Minibinder variants against an Enterococcus ArpU family regulator

The target is an ArpU family phage transcriptional regulator from Enterococcus.

Target sequence: MELFEEIDVRETKFKAKRILASYRRLSRIAGQDEINLRSPIISDMPRTPSSYTNKSEDATCIRVDAENELNEINAALNRISRISKEIISMTFCENEKLTAFAIGLELGYSERSIKDLKAEALLEFADVYRDGKLIVTK

Starting minibinder, 65 residues: SYEREQLRLLAEDVVDLFRDGDLTREEADEVGEEIRAAGDEELYREYMRRIDYYEARLERAAAQQ

Folding the sequences together gives this model.
Amino acid sequence: MELFEEIDVRETKFKAKRILASYRRLSRIAGQDEINLRSPIISDMPRTPSSYTNKSEDATCIRVDAENELNEINAALNRISRISKEIISMTFCENEKLTAFAIGLELGYSERSIKDLKAEALLEFADVYRDGKLIVTK
Amino acid sequence: SYEREQLRLLAEDVVDLFRDGDLTREEADEVGEEIRAAGDEELYREYMRRIDYYEARLERAAAQQ
């Protein structure tokens, strides 16, 4: 009985918001060249595998981790409705964050309607992101 | 450490959500408890200070409507 609890909508949306809030940060990390994550002067140094700095390995791991997470977010965005993808993209993903009011002007909806559609979009995202990993039950 | 850095990044992302009106105070408090449970008292205090600041700012903006 208790194993088939209802979905906790508030907590599920909350987890989706937390994932999506990182998108712009992850995009900056993933777009950085390996040289930019290291010192710019490293390009002229000989590279040996045995005793070279661990900072270049850490920077590579950070960039790869950011790329992997972006791939998971983008995969989920490609599986939800077009309107939900547009609202999430304008809210969390594009370089300039748009307010619900501005999104409404762009898409032809009231600010209130955008807020409601955003809530639905977050649940659609949570349903598909990493096969439902964000879903919380009561 | 990696875990502490991830928690710091989460805190920054969540403060941004709250500042922008995309998070409730209750949700912000839940993140605060996560930070405290992880044992990072300095991050907790700074996080809560920023949440308190933006809550007051949001309440003032709402009262002016």

All structures here are computed rather than measured, so every effect on binding is a prediction.

The first design pairs L23W, in the binder's loop between helices 1 and 2, with E30N in helix 2. The substitutions reduce predicted affinity. W23 keeps the leucine's contact with target F14 and also reaches K17 and R18, while N30 loses the salt bridge to target R10. The binder shifts, and its D22 parts from target K97. Lost charge pairs may outweigh the added packing, and the start remains the running best.

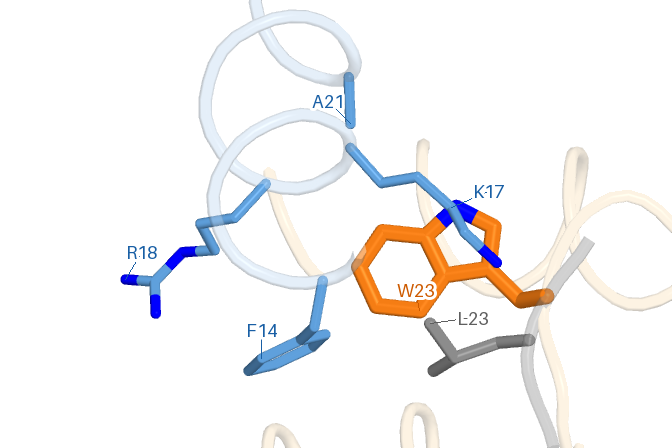
L23W beside target F14, K17, R18 and A21, with the old side chain gray, the new one orange and the target's residues blue. Each close-up shows one of several predicted models, with close polar atoms joined by dashes; the text counts only contacts that most of the models share.

The E30D variant is predicted to bind about as tightly as the running best. The shorter acid loses target R10 and F14 while staying near the like charge of E11, which suggests those contacts add little. The mutation is not kept.

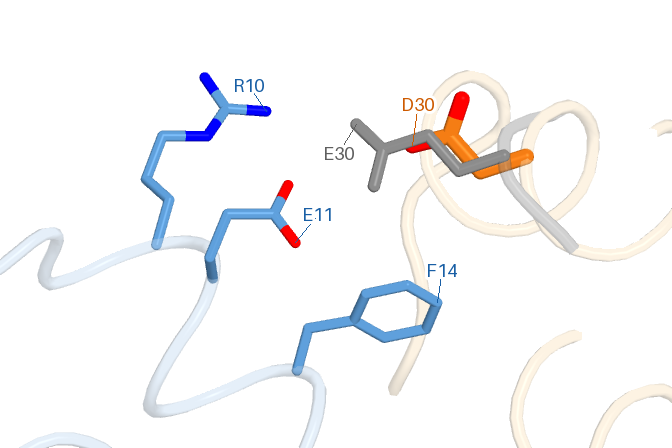
E30D with target R10, E11 and F14.

Versus the running best, D13K in helix 1 is predicted to bind far worse. The aspartate rests against target A21 and S22 and pairs with R25; with lysine, the binder cannot be placed reliably. A positive charge facing that arginine is a likely cause.

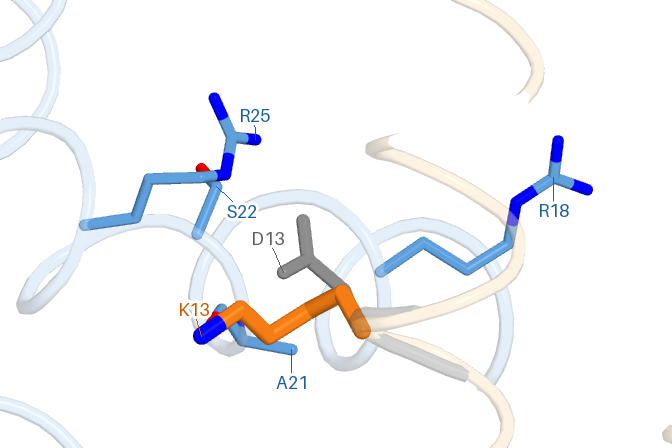
D13K laid onto the earlier pose, near target A21, S22 and R25.

For the E30Q variant, predicted binding is essentially unchanged. Glutamine stays on target F14 and exchanges the R10 salt bridge for a hydrogen bond to E11. Relief from a nearby like charge may offset the lost pair. The binder retains E30.

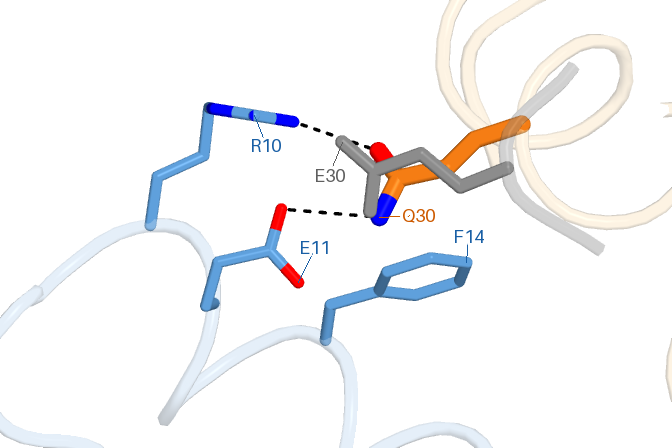
E30Q with target R10, E11 and F14.

Carrying E27P and E34Y, both in helix 2, the modelled complex appears far less stable than the running best. The glutamates pair with target K17 and R18 respectively, and the variant has no dependable pose. Both charges disappear and proline may distort the helix, but these effects cannot be separated.

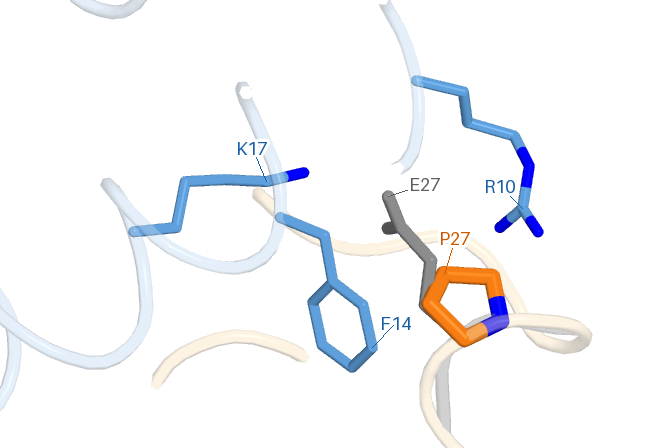
E27P laid onto the earlier pose, near target R10, F14 and K17.

E27F leaves an about equally good binder in the prediction and is not kept. Where glutamate contacts target F14 and K17, phenylalanine lies against R18 and A21 in a different binding pose. The tie therefore says little about how a ring suits the original site.

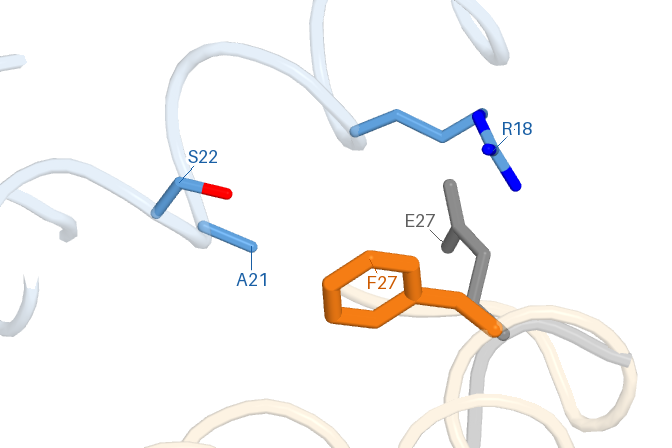
E27F with the old binder laid onto the new pose, near target R18, A21 and S22.

The E27D substitution reduces predicted affinity. Aspartate still touches target F14, but its salt bridge goes to R10 instead of K17. With the charge conserved, glutamate's extra reach or greater helix propensity may be what matters in this pose.

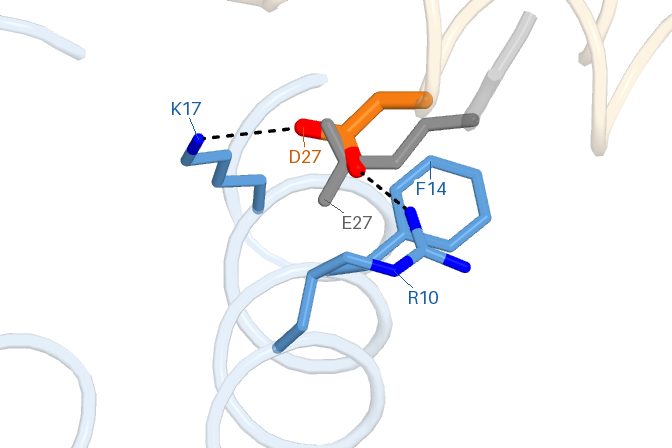
E27D with target R10, F14 and K17.

The L23D variant is expected to bind far less tightly than the running best. The loop leucine sits against target F14, and aspartate yields no reliable complex. Covering an aromatic ring probably suits a nonpolar side chain much better than a charge that must shed water.

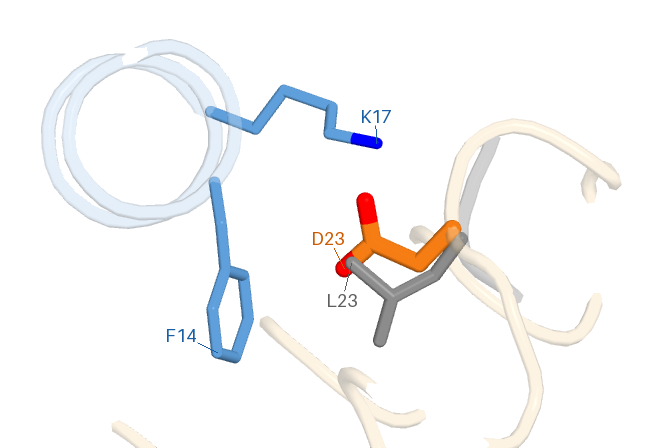
L23D laid onto the earlier pose, near target F14 and K17.

Versus the running best, a design with L17W in helix 1 and E30Y is predicted to bind far worse. Binder L17 fits against target K17 and A21, and binder E30 against R10 and F14; with both enlarged, the placement is uncertain. Crowding by tryptophan is plausible, though tyrosine may contribute.

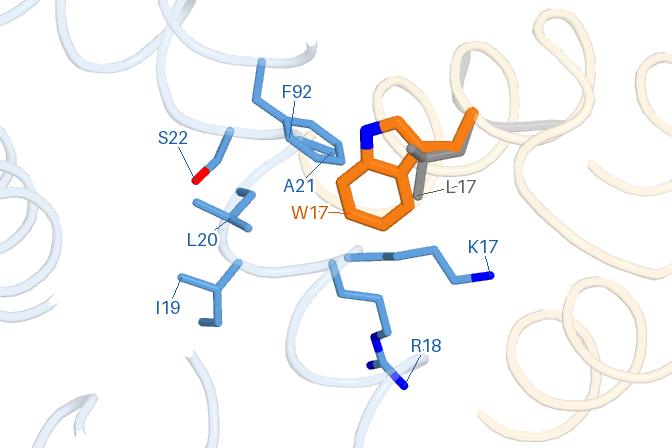
L17W laid onto the earlier pose, near target K17, R18, A21 and F92.

For the L9F variant, predicted binding improves, making it the running best. Both side chains at this helix 1 position lie against target R25. No new partner appears, but an aromatic face may suit the arginine's flat, positive end better than leucine does.

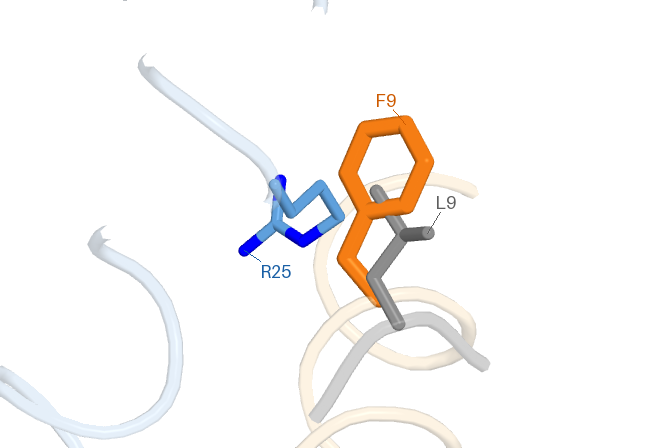
L9F with target R25.

Carrying V14D and L17G in helix 1, the modelled complex appears far less stable than the running best. Binder V14 only grazes target R18, while binder L17 covers K17 and A21. The variant finds no convincing pose. Glycine removes packing and can loosen a helix, and aspartate may disturb the binder's own fold.

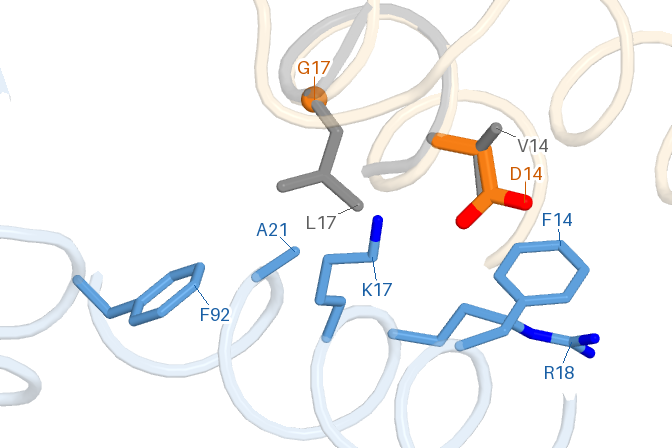
L17G and V14D laid onto the earlier pose, near target F14, K17, R18 and A21.

F9Q with E30R leaves a weaker predicted binder. Q9 stays against target R25 and hydrogen-bonds to it, while R30 pairs with target E11 at the expense of R10 and F14. Binder E26 also stops packing against R10. The new polar contacts apparently fail to repay these losses and the removal of the ring.

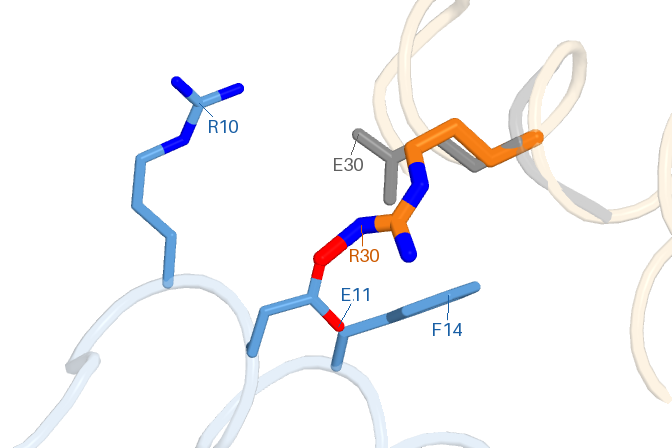
E30R with target R10, E11 and F14.

The L17M substitution reduces predicted affinity. Methionine keeps target K17 and A21 and adds R18, while binder E26 loses its packing on target R10. The contacts do not clearly explain the decline, though ordering a more flexible side chain may carry a cost.

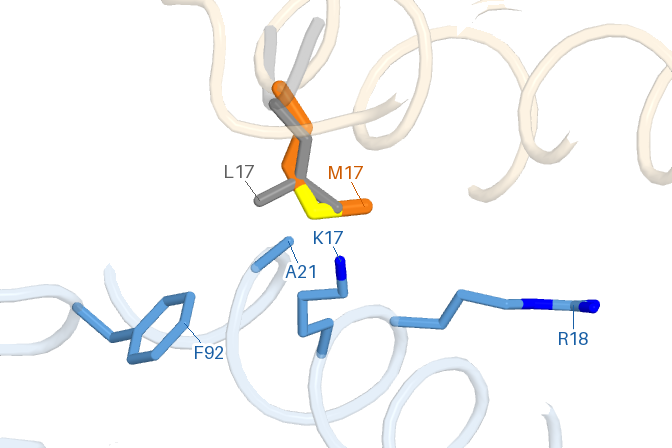
L17M with target K17, R18, A21 and F92.

The E5L variant is predicted to bind more tightly than the running best, and the mutation is carried forward with L9F. Glutamate at this early helix 1 position has no lasting target partner, whereas leucine meets target I62. The added hydrophobic contact probably explains the gain, which comes despite binder E26 losing its packing on target R10.

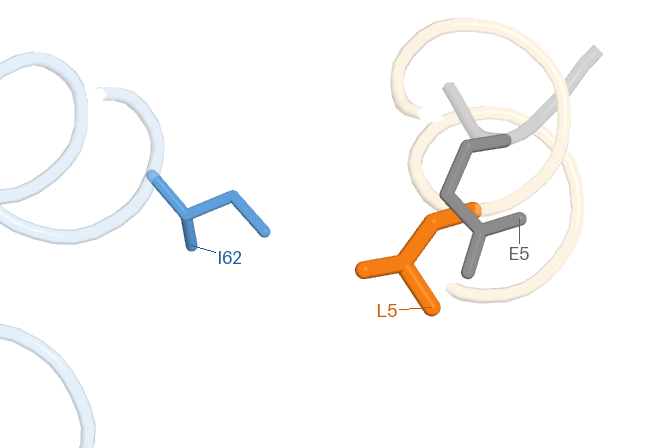
E5L with target I62.

Versus the running best, a design with D22Q in the loop and E34Y is predicted to bind worse. Q22 retains the backbone hydrogen bond to target K17 but loses the K97 salt bridge, and Y34 finds no steady partner to replace target R18. Binder L23 gains contact with K17, seemingly too little to cover the lost charge pairs.

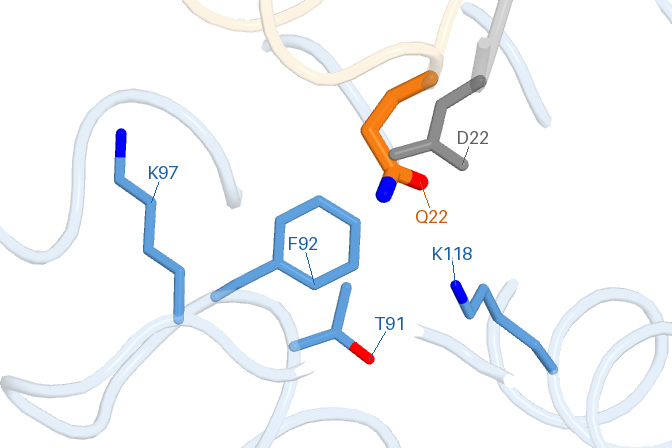
D22Q with target T91, F92, K97 and K118.

For the variant with F9I and E27M, predicted binding deteriorates sharply. In the running best, F9 lies against target R25 and I29; isoleucine only brushes I29. M27 touches target R10 and F14 but lacks the glutamate's salt bridges to R10 and K17. Binder E30 also leaves F14, although binder D16 now pairs with R25. Either mutation could account for the drop.

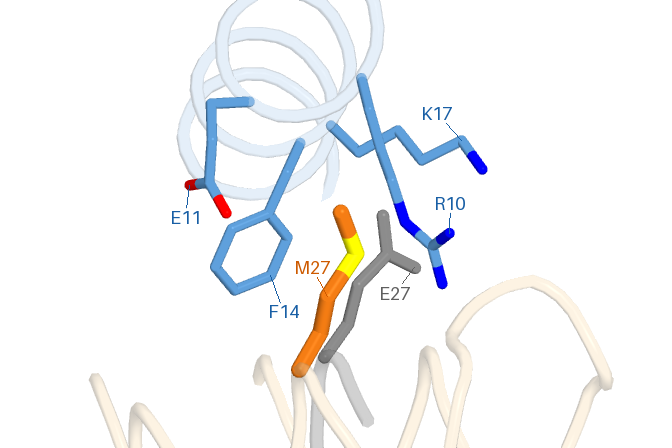
E27M with target R10, E11, F14 and K17.

Carrying D13G and L23V, the modelled complex appears about as stable as the running best, and neither mutation is kept. Glycine gives up the salt bridge to target R25 and most of the local packing, while valine stays on target F14. As the pose shifts, binder Y2, L5 and F9 gain packing on target A66, I29 and L26 respectively. This may also compensate for Y2 losing its hydrogen bond to target D65, and binder E26 and E27 their salt bridges to R10 and K17.

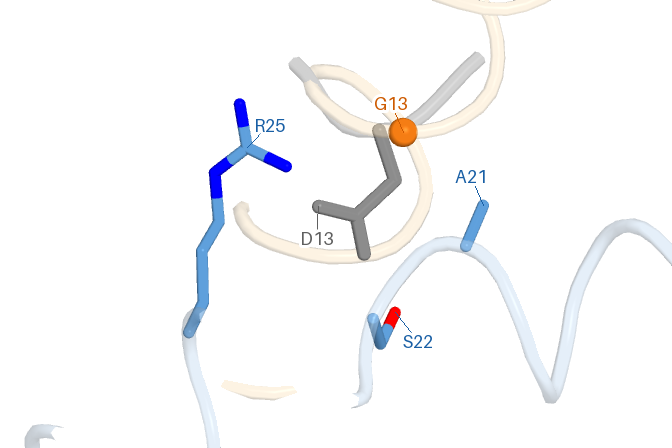
D13G with target A21, S22 and R25.

L17V with D22E leaves a stronger predicted binder, and both mutations are kept. Valine holds target A21 and trades K17 for F92. E22 preserves the backbone hydrogen bond to target K17, lies against T91 and F92, and pairs with K118 in place of K97. Binder D13 and L23 add packing on target R25 and K17 respectively. Engaging the patch around F92 may explain the gain, but neither mutation is tested alone.

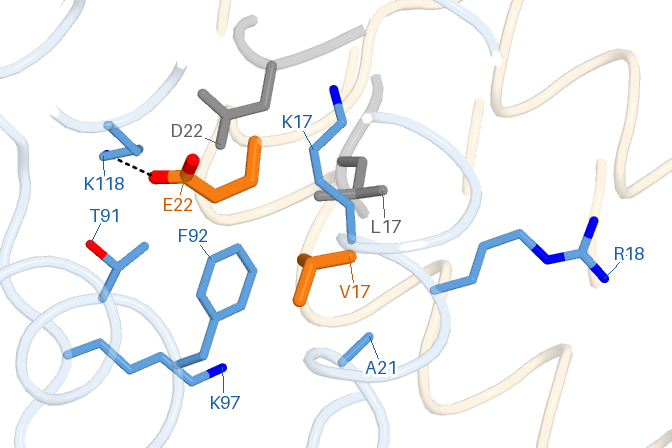
D22E and L17V with target K17, A21, T91, F92, K97 and K118.

The best design overall carries E5L, L9F, L17V and D22E. It is predicted to bind far better than the start, with a confidently modelled interface.

Final sequence: SYERLQLRFLAEDVVDVFRDGELTREEADEVGEEIRAAGDEELYREYMRRIDYYEARLERAAAQQ

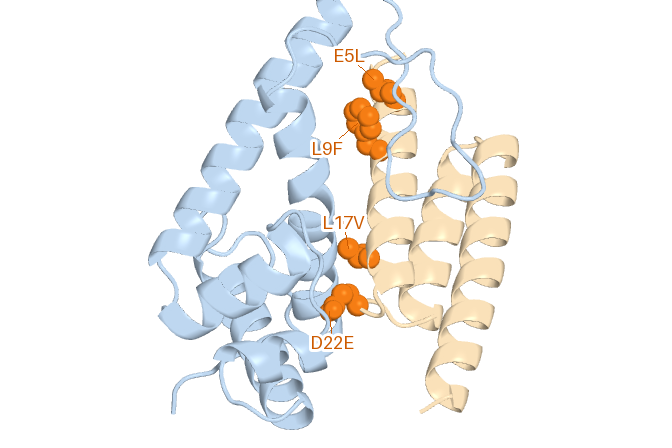
The final complex, with the target pale blue, the binder pale orange and the side chains changed from the start as orange spheres.

Against this target, the predictions favor nonpolar contacts flanked by acids that meet its arginines and lysines. On binder helix 1, they favor leucine at 5 against target I62 and phenylalanine at 9 against target R25, each supported by a single mutation. They also favor the pair of valine at 17 and glutamate at 22, reaching target F92 and K118. Target F14 calls for nonpolar cover, supplied by binder L23 and V31. Acids at binder 13, 27 and 34 pair with target R25, K17 and R18, although 13 and 27 can lose their charge in designs whose pose moves. Binder position 30 accepts aspartate or glutamine.

The predictions argue against lysine at binder 13, aspartate at 23 or 27, and methionine at 17. They also disfavor tryptophan or glycine at 17, proline at 27, tyrosine at 34, and glutamine or isoleucine at 9, though each of these is seen only alongside another mutation.